Tuning a minibinder against a WGR domain

The target is a WGR domain-containing protein from Aquibacillus, and the sequence used may cover just one of its domains. The site combines a helix face, neighbouring strands and loops, mixing hydrophobic side chains with many charged ones.

Target sequence: MTSVLYQAKVGDGFTKKGILRKNSLFKTAGEAVSEALALKEVLDKKYKNKIKWDYNGDMSGSLEKVKILQGLLNRENEKIPFFLQIVAVDDQTSKVKPTTPKKPHTISKADKKMASEALSFLK

Starting binder, 69 residues: SRRRRDLEYLSMQLDILEEEIDENGPGAVVEKLIEFYKGDMSEAEVREAFREVYADFRARRRARRAAAA

This is the structural model for those sequences.
């Protein structure tokens, strides 16, 4: 009798941890993907659209944690990775009730395609 | 460098946590970050990094508000 909830995180690819907004816990994968796009919008705004997102990369990971998009930021001869991740969590272990994701203000054609592919992958 | 990358991710985290900062204050977010970096940075290292990054975060927010006025 275990149901699954979803989170959207931004990770660095070196640790297993990622950062998420307060109340990032959703009933559906589609809501989590919407939240991931909102996180991407925060990053694109912060870095003035200079993150190079790799839309040709394969989605990867376990069923519990999936990288749906990777980006790289070029900074002083250093490349800084960002990973958008969808995490499935066991409802029994969470004390926080699911919430409604933020929605991005605009969604590019590439982001729409990525989101559709992510939902197909997560099914 | 490792240090610059860490400060960059911390800066990104503050932008993601902006609503939590507004709602609960920076102190609550510092405690969350201390737990997040447990095993990677000491509490003192996190507080020092936060002080630097938070000053920049505040400056960027002031600039955004001035531009929107």
């Amino acid at each position: 009798m275990t149901s699954v909830l979803y989170q959207a995180k931004v990770g660095d690819g070196f640790t297993k941890k990622g950062i998420l907004r307060k109340n990032s816990l959703f009933k559906t994968a589609g809501e989590a993907v919407s939240e991931a796009l909102a996180l991407k919008e925060v990053l694109d705004k912060k870095y003035k659209n200079k993150i190079k997102w790799d839309y040709n990369g394969d989605m990867s990971g376990s069923l519990e944690k999936v990288k749906i998009l990777q980006g790289l930021l070029n900074r002083e001869n250093e490349k800084i990775p960002f990973f958008l991740q969808i995490v499935a969590v066991d409802d029994q272990t969470s004390k926080v009730k699911p919430t409604t994701p933020k929605k991005p203000h605009t969604i590019s054609k590439a982001d729409k395609k990525m989101a559709s592919e992510a939902l197909s992958f997560l099914k | 460098s490792r240090r610059r990358r860490d400060l960059e991710y911390l800066s990104m985290q503050l932008d993601i946590l902006e609503e939590e900062i507004d709602e609960n204050g920076p102190g609550a977010v510092v405690e969350k970050l201390i737990e997040f970096y447990k095993g990677d940075m000491s509490e003192a290292e996190v507080r020092e990094a936060f002080r630097e990054v938070y000053a920049d975060f505040r400056a960027r927010r002031r600039a955004r508000r001035a531009a929107a006025a």

All structures and outcomes here are computed predictions, untested by experiment.

Initially, the binder's first helix lies across the site, from target Y47 and I80 past L39 to K22, while its second helix touches the loop around target K17. Every mutation is in the binder. Each mutant is compared with the parent sequence, the best design so far, and only an improvement is carried forward.

1. Does E20D/F36H hurt binding? Prediction: no, it helps, and this mutant becomes the parent sequence. The shorter binder D20 still rests against target K22. In the second helix, H36 keeps the contact with target K17 and trades G18 for I19, although the backbone hydrogen bond to K17 goes. Binder I16 also reaches target V42. Neither mutation can be credited separately.

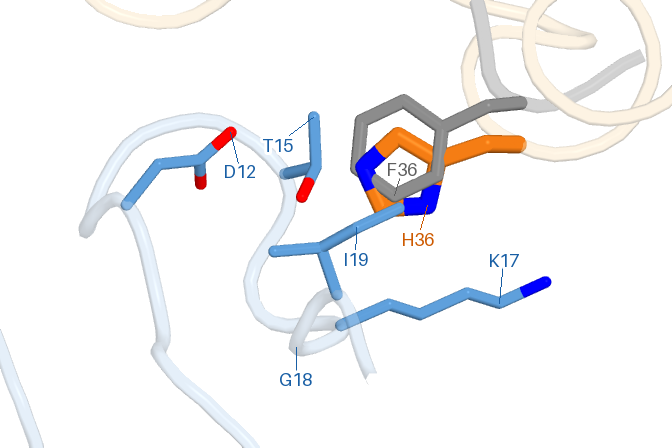
F36H among target D12, T15, K17, G18 and I19, with the old side chain gray, the new one orange and target residues blue. Dashes in these pictures mark polar contacts in a single prediction; some don't hold up in repeat predictions, and the text doesn't count them.

2. Does E8R/D20E leave binding intact? Prediction: no, it impairs binding severely, leaving no reliable bound arrangement. Binder E8, in the first helix, had a hydrogen bond to target Y47 and a salt bridge to R75. Since D20E only restores the starting residue, the likelier cause is a positive arginine facing target R75.

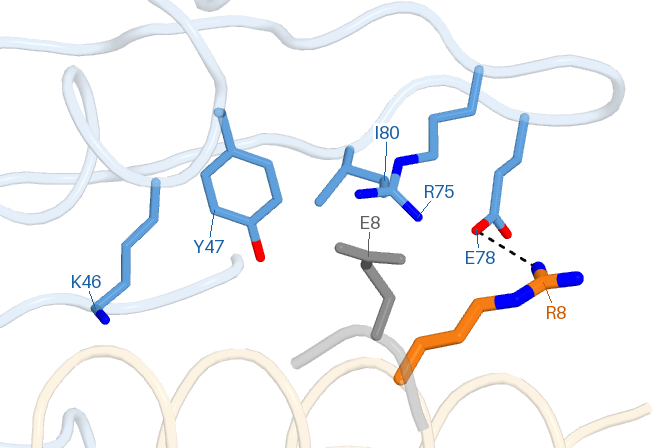
E8R with target K46, Y47, R75, E78 and I80.

3. How does D40H compare with the parent sequence? Prediction: it probably underperforms. In the loop after the second helix, binder D40 only grazes target F14 and T15. Histidine settles against both, and binder H36 gains a hydrogen bond to T15. These added contacts do not explain the decline.

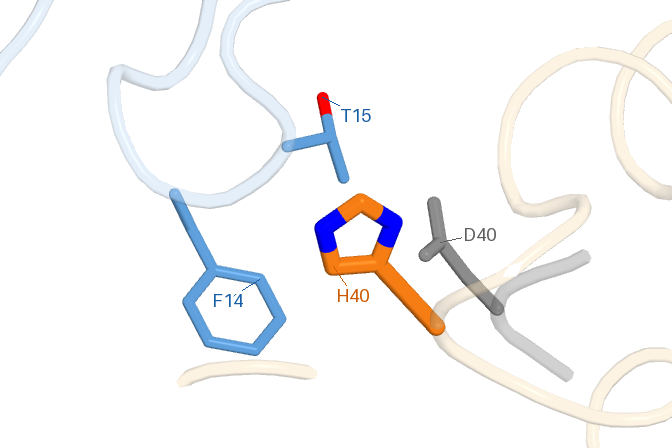
D40H beside target F14 and T15.

4. Does R5M/L17F hurt binding? Prediction: yes, badly, and the model cannot place the binder with confidence. Both positions are in the first helix, where R5 skims target E78 and K79 and L17 leans on target I19. A rigid phenyl ring may not fit there, but losing the arginine's charge could also matter.

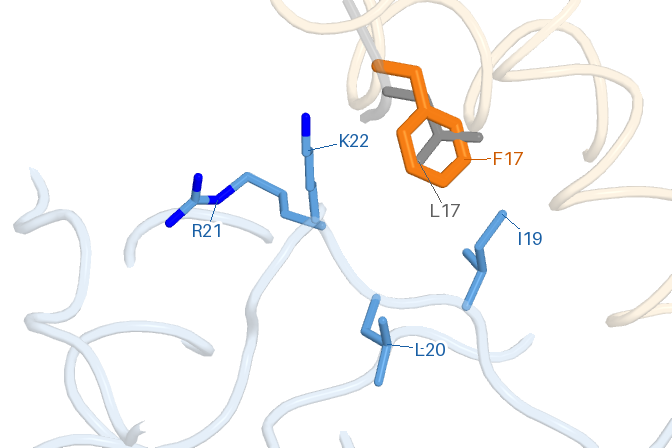
L17F near target I19, L20, R21 and K22.

5. Does Y9L/R60Q leave binding intact? Prediction: yes, essentially untouched, so the parent sequence stays. In the first helix, leucine gives up the tyrosine's hydrogen bonds to the backbone of target D12 and P81 and its packing on I80 and F82, touching D12 and I19 instead. In the third helix, Q60 removes a positive charge near target K46. Losses and gains may cancel.

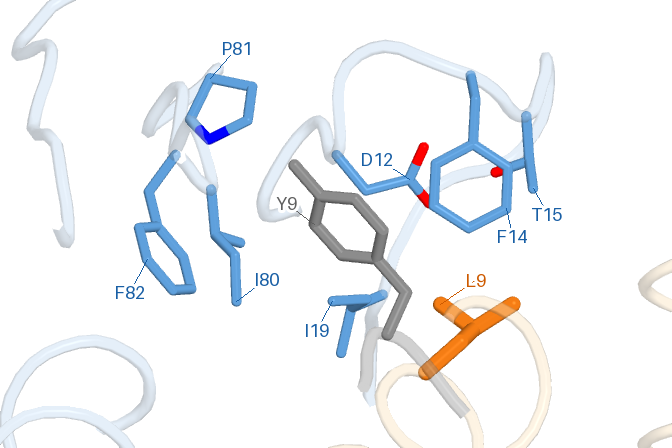
Y9L among target D12, F14, T15, I19, I80, P81 and F82.

6. How does I16F fare against the parent sequence? Prediction: it probably falls far behind. Midway along the first helix, binder I16 fits against target R21, L39 and V42. Phenylalanine keeps L39 and V42 and reaches I19 and L43, but binder L17 and H36 lose target I19, and binder E8 loses I80. The larger side chain seems to displace its neighbours.

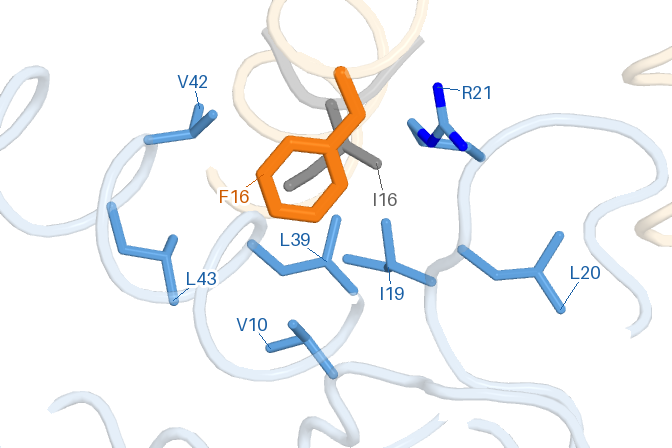
I16F surrounded by target V10, I19, L20, R21, L39, V42 and L43.

7. Does D40Q/R60K hurt binding? Prediction: yes, it does. Binder Q40 brushes target F14 and T15 just as aspartate did, and K60 makes no lasting contact where R60 sat near target K46. Farther away, binder S1 loses its backbone hydrogen bond to target E78, and binder E8 slips off I80. Which mutation is responsible is unclear.

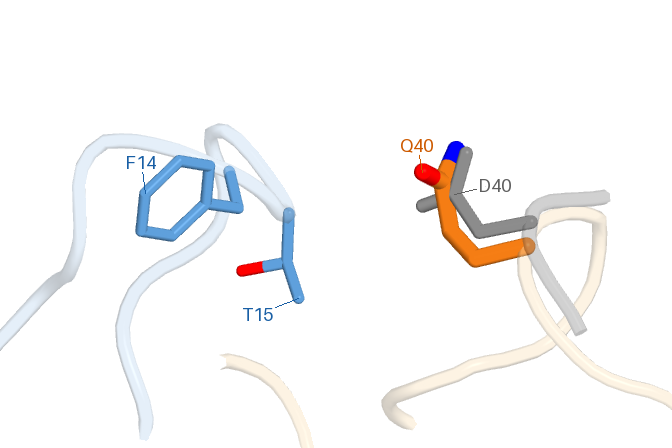
D40Q next to target F14 and T15.

8. Does Q13D leave binding intact? Prediction: yes, and it improves it, giving a new parent sequence. In the first helix, aspartate touches target I19 as glutamine did. Binder R5 gains packing on target E78, while binder M12 loses it on K46. The contacts offer no clear reason for the improvement.

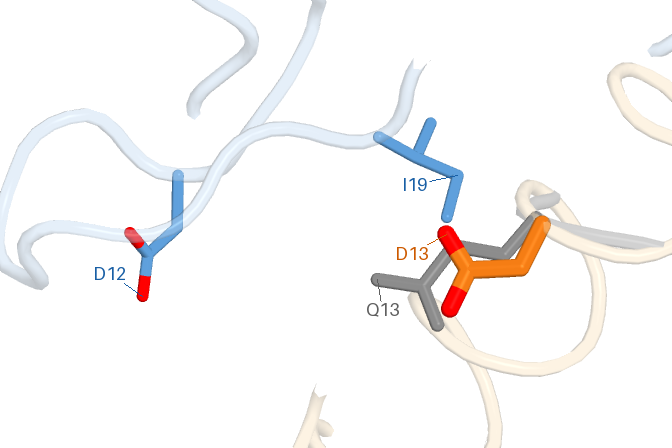
Q13D with target D12 and I19.

9. How does L17R/E23D measure up to the parent sequence? Prediction: it probably does far worse, with no dependable binding position. Binder L17 lay against target I19, and E23, late in the same helix, formed a salt bridge with target K22. Arginine may be repelled by target R21 and K22, and the shorter aspartate may fall short of K22.

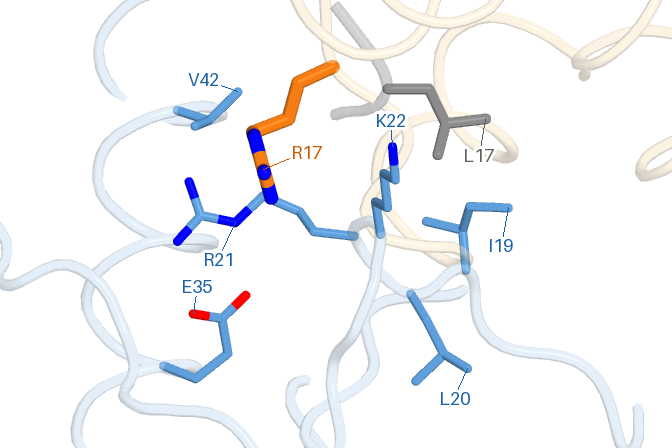
L17R, overlaid on the earlier design's pose, with target I19, L20, R21, K22, E35 and V42.

10. Does E8Q hurt binding? Prediction: yes, greatly. Glutamine is about the size of glutamate but neutral. The salt bridge to target R75 and hydrogen bond to Y47 vanish, leaving only glancing contact, and neighbouring binder Y9 loses target I80 and P81. This lone mutation suggests that the negative charge anchors this end of the helix.

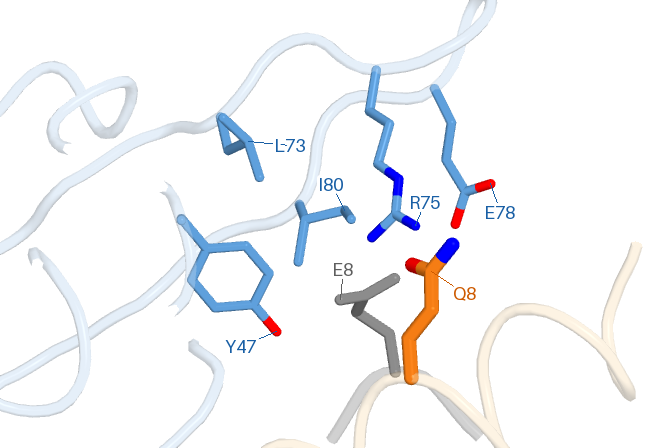
E8Q among target Y47, L73, R75, E78 and I80.

11. Does D15S/L33T leave binding intact? Prediction: no, it impairs binding. Binder D15, in the first helix, packs against target K46 and forms a salt bridge with it, whereas serine hardly reaches it. In the second helix, T33 loses the leucine's faint contact with target I19. The missing charge pair is the likelier cost, though it is not isolated.

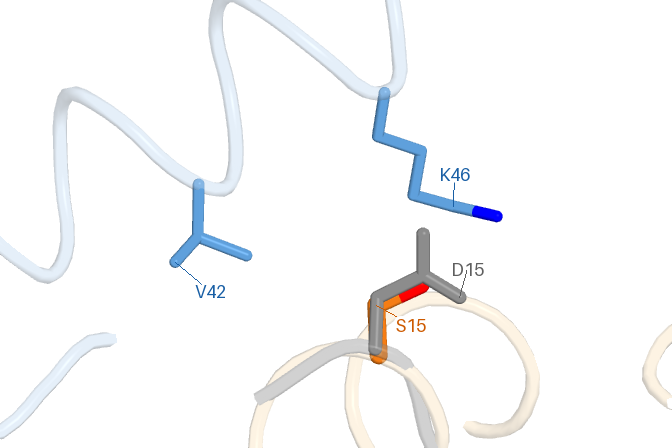
D15S beside target V42 and K46.

12. How does E8D/I16Y compare with the parent sequence? Prediction: it probably underperforms. Binder D8 keeps its bonds to target Y47 and R75 but sits near the like charge of target E78. Binder Y16 hydrogen-bonds to the backbone of target L39, yet loses the isoleucine's packing on I19 and R21. An aromatic ring may again fit poorly, but either mutation could contribute.

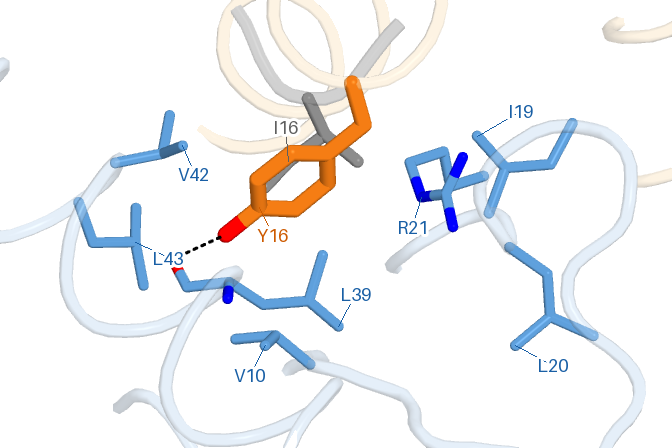
I16Y amid target V10, I19, L20, R21, L39, V42 and L43.

13. Does G39K/R60K hurt binding? Prediction: yes, it weakens it. Binder loop position 39 has no persistent target contact before or after, and K60 remains a positive charge near target K46. Elsewhere, binder R4, R5 and E8 lose contacts with target E76, E78 and I80, respectively. Replacing a flexible glycine may strain the loop, but the direct contacts give no explanation.

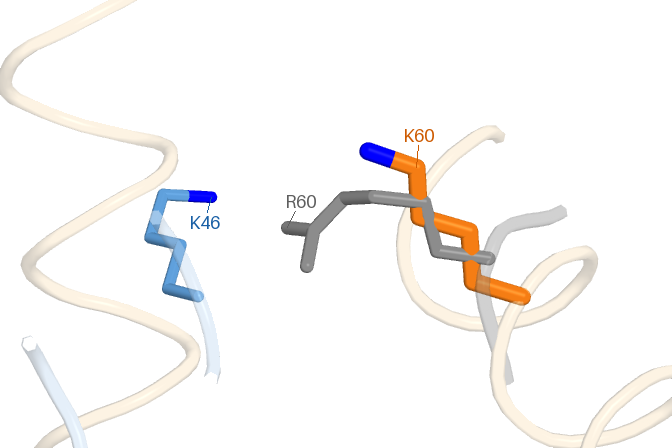
R60K near target K46.

14. Does D6W/E19P/N24K leave binding intact? Prediction: yes, and it improves it, so this becomes the parent sequence. All three mutations lie in the first helix. Binder D6 had no stable partner, but W6 packs against target F14, as binder R2 and Y9 now do too. P19 exchanges a salt bridge with target K102 for packing on K22, and K24 loses the asparagine's slight contact with K22. Covering the hydrophobic F14 ring is a plausible gain, though no mutant tests it alone.

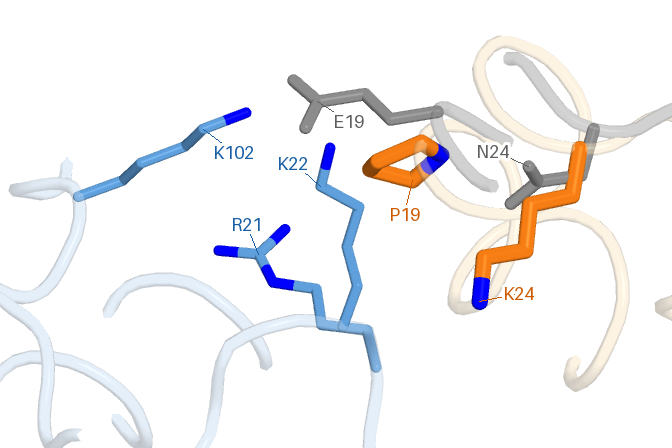
E19P and N24K with target R21, K22 and K102.

15. How does D40H fare against this parent sequence? Prediction: it probably does far worse, and no convincing complex forms. Binder D40 now packs against target F14, which binder W6 also touches. The bulkier histidine may crowd this area, although it was already unfavorable before the tryptophan arrived.

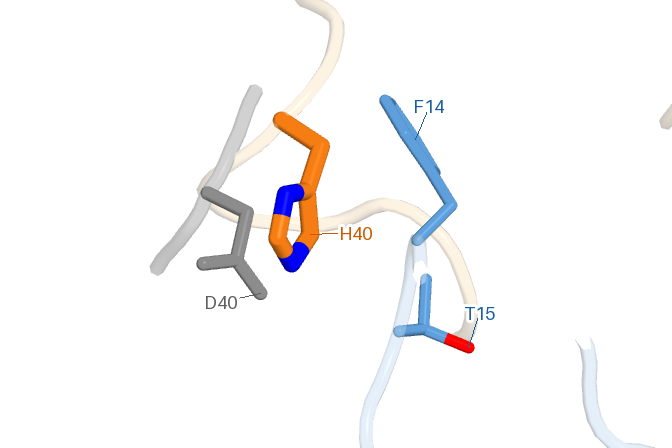
D40H alongside target F14 and T15.

16. Does K24D/K32Q/R64E hurt binding? Prediction: yes, it hurts. Binder D24 gains a salt bridge with target K22, and E64, in the third helix, turns repulsion from target K45 into another. In the second helix, Q32 keeps the lysine's hydrogen bond to the backbone of target L20. However, binder E8 loses packing on target Y47 and I80, and binder R2 leaves F14, which may outweigh the new charge pairs.

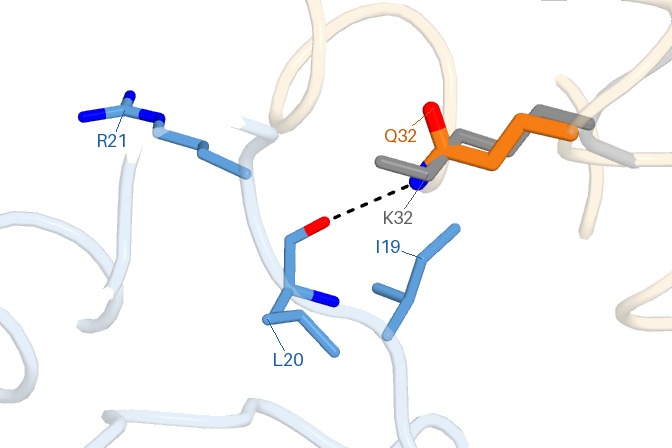
K32Q near target I19, L20 and R21.

17. Does E8D leave binding intact? Prediction: no, it impairs binding. Aspartate preserves the salt bridge to target R75 and the hydrogen bond to Y47, but here no longer packs against I80. It costs less than glutamine did in an earlier parent sequence, suggesting that charge matters most and the glutamate's extra reach also helps.

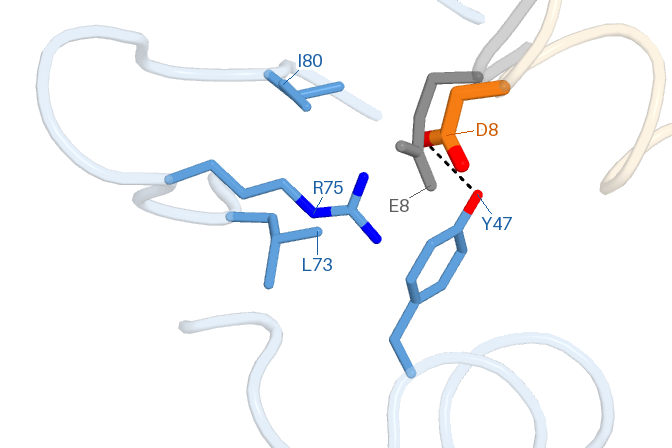
E8D with target Y47, L73, R75 and I80.

18. How does K24D/K32Q/K38R measure up to the parent sequence? Prediction: it probably underperforms. Binder D24 again pairs with target K22, Q32 still bonds to the backbone of target L20, and R38, in the loop, grazes target K17 as lysine did. Meanwhile, binder E8 loses target I80, Y9 its hydrogen bond to G13, and I16 its packing on I19. Gains at one end of the helix may unsettle the rest.

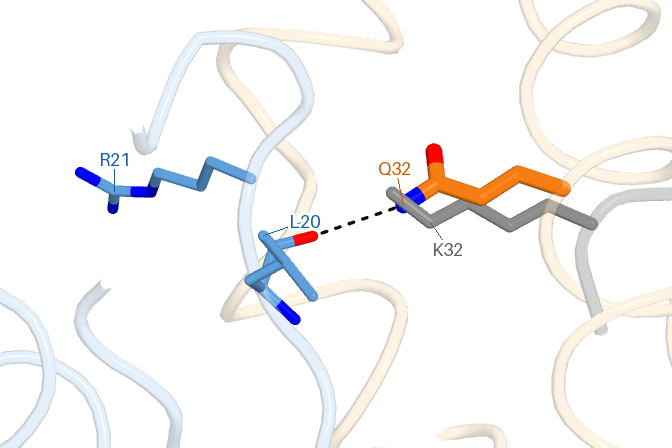
K32Q beside target L20 and R21.

19. Does D40H/R64E hurt binding? Prediction: yes, severely. Binder H40 adds target T15 to the aspartate's contact with F14, while E64 escapes repulsion from target K45 without finding a steady partner. Binder I16, L17 and E23 lose packing on target I19, R21 and K22, respectively. Histidine is the main suspect, given its results alone.

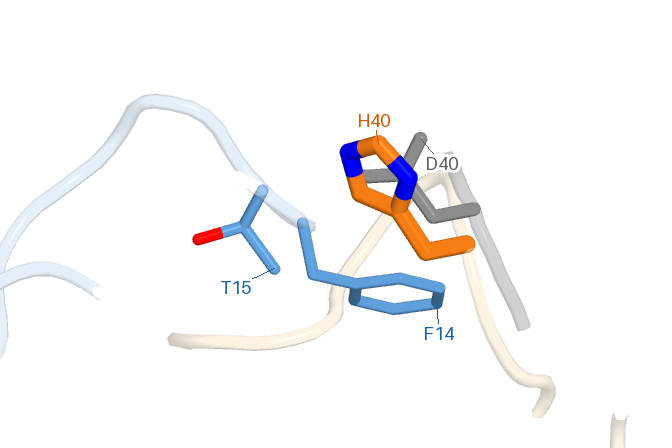
D40H against target F14 and T15.

The best design overall is mutant 14, which carries D6W/Q13D/E19P/E20D/N24K/F36H. It is predicted to bind far better than the starting binder, with a confidently modelled interface.

Final sequence: SRRRRWLEYLSMDLDILEPDIDEKGPGAVVEKLIEHYKGDMSEAEVREAFREVYADFRARRRARRAAAA

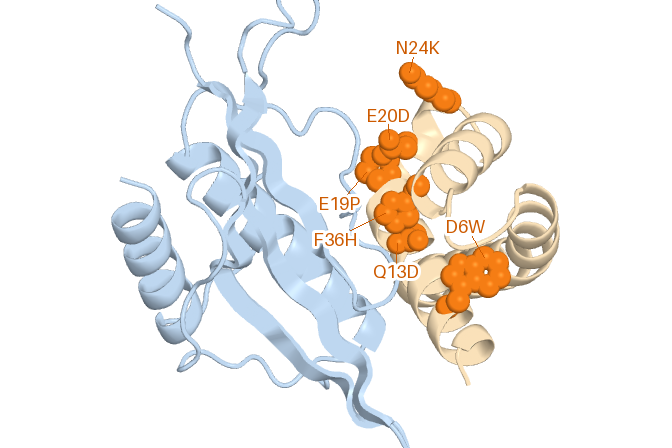
The whole final complex, with the target pale blue, the binder pale orange and side chains that differ from the start as orange spheres.

For this target, the predictions favor an interface carried by the binder's first helix. Position 8 needs an acid, preferably glutamate, to engage target R75 and Y47 while lying against I80. Position 16 prefers isoleucine to an aromatic ring against target L39 and V42. Binder M12, never varied, packs on target V10, L43 and F82, and Y9 makes extensive contacts, although leucine is tolerated alongside R60Q.

With less certainty, because these positions changed only in combinations, the predictions favor leucine at 17 against target I19, acids at 15 and 23 facing target K46 and K22, tryptophan at 6 on target F14, and histidine at 36 along the target K17 loop. Aspartate is favored at 13 and 40, for reasons the contacts leave open.

The predictions argue against removing the charge at position 8, putting aromatic rings at 16 or histidine at 40, and adding peripheral salt bridges at the expense of the first helix's packing.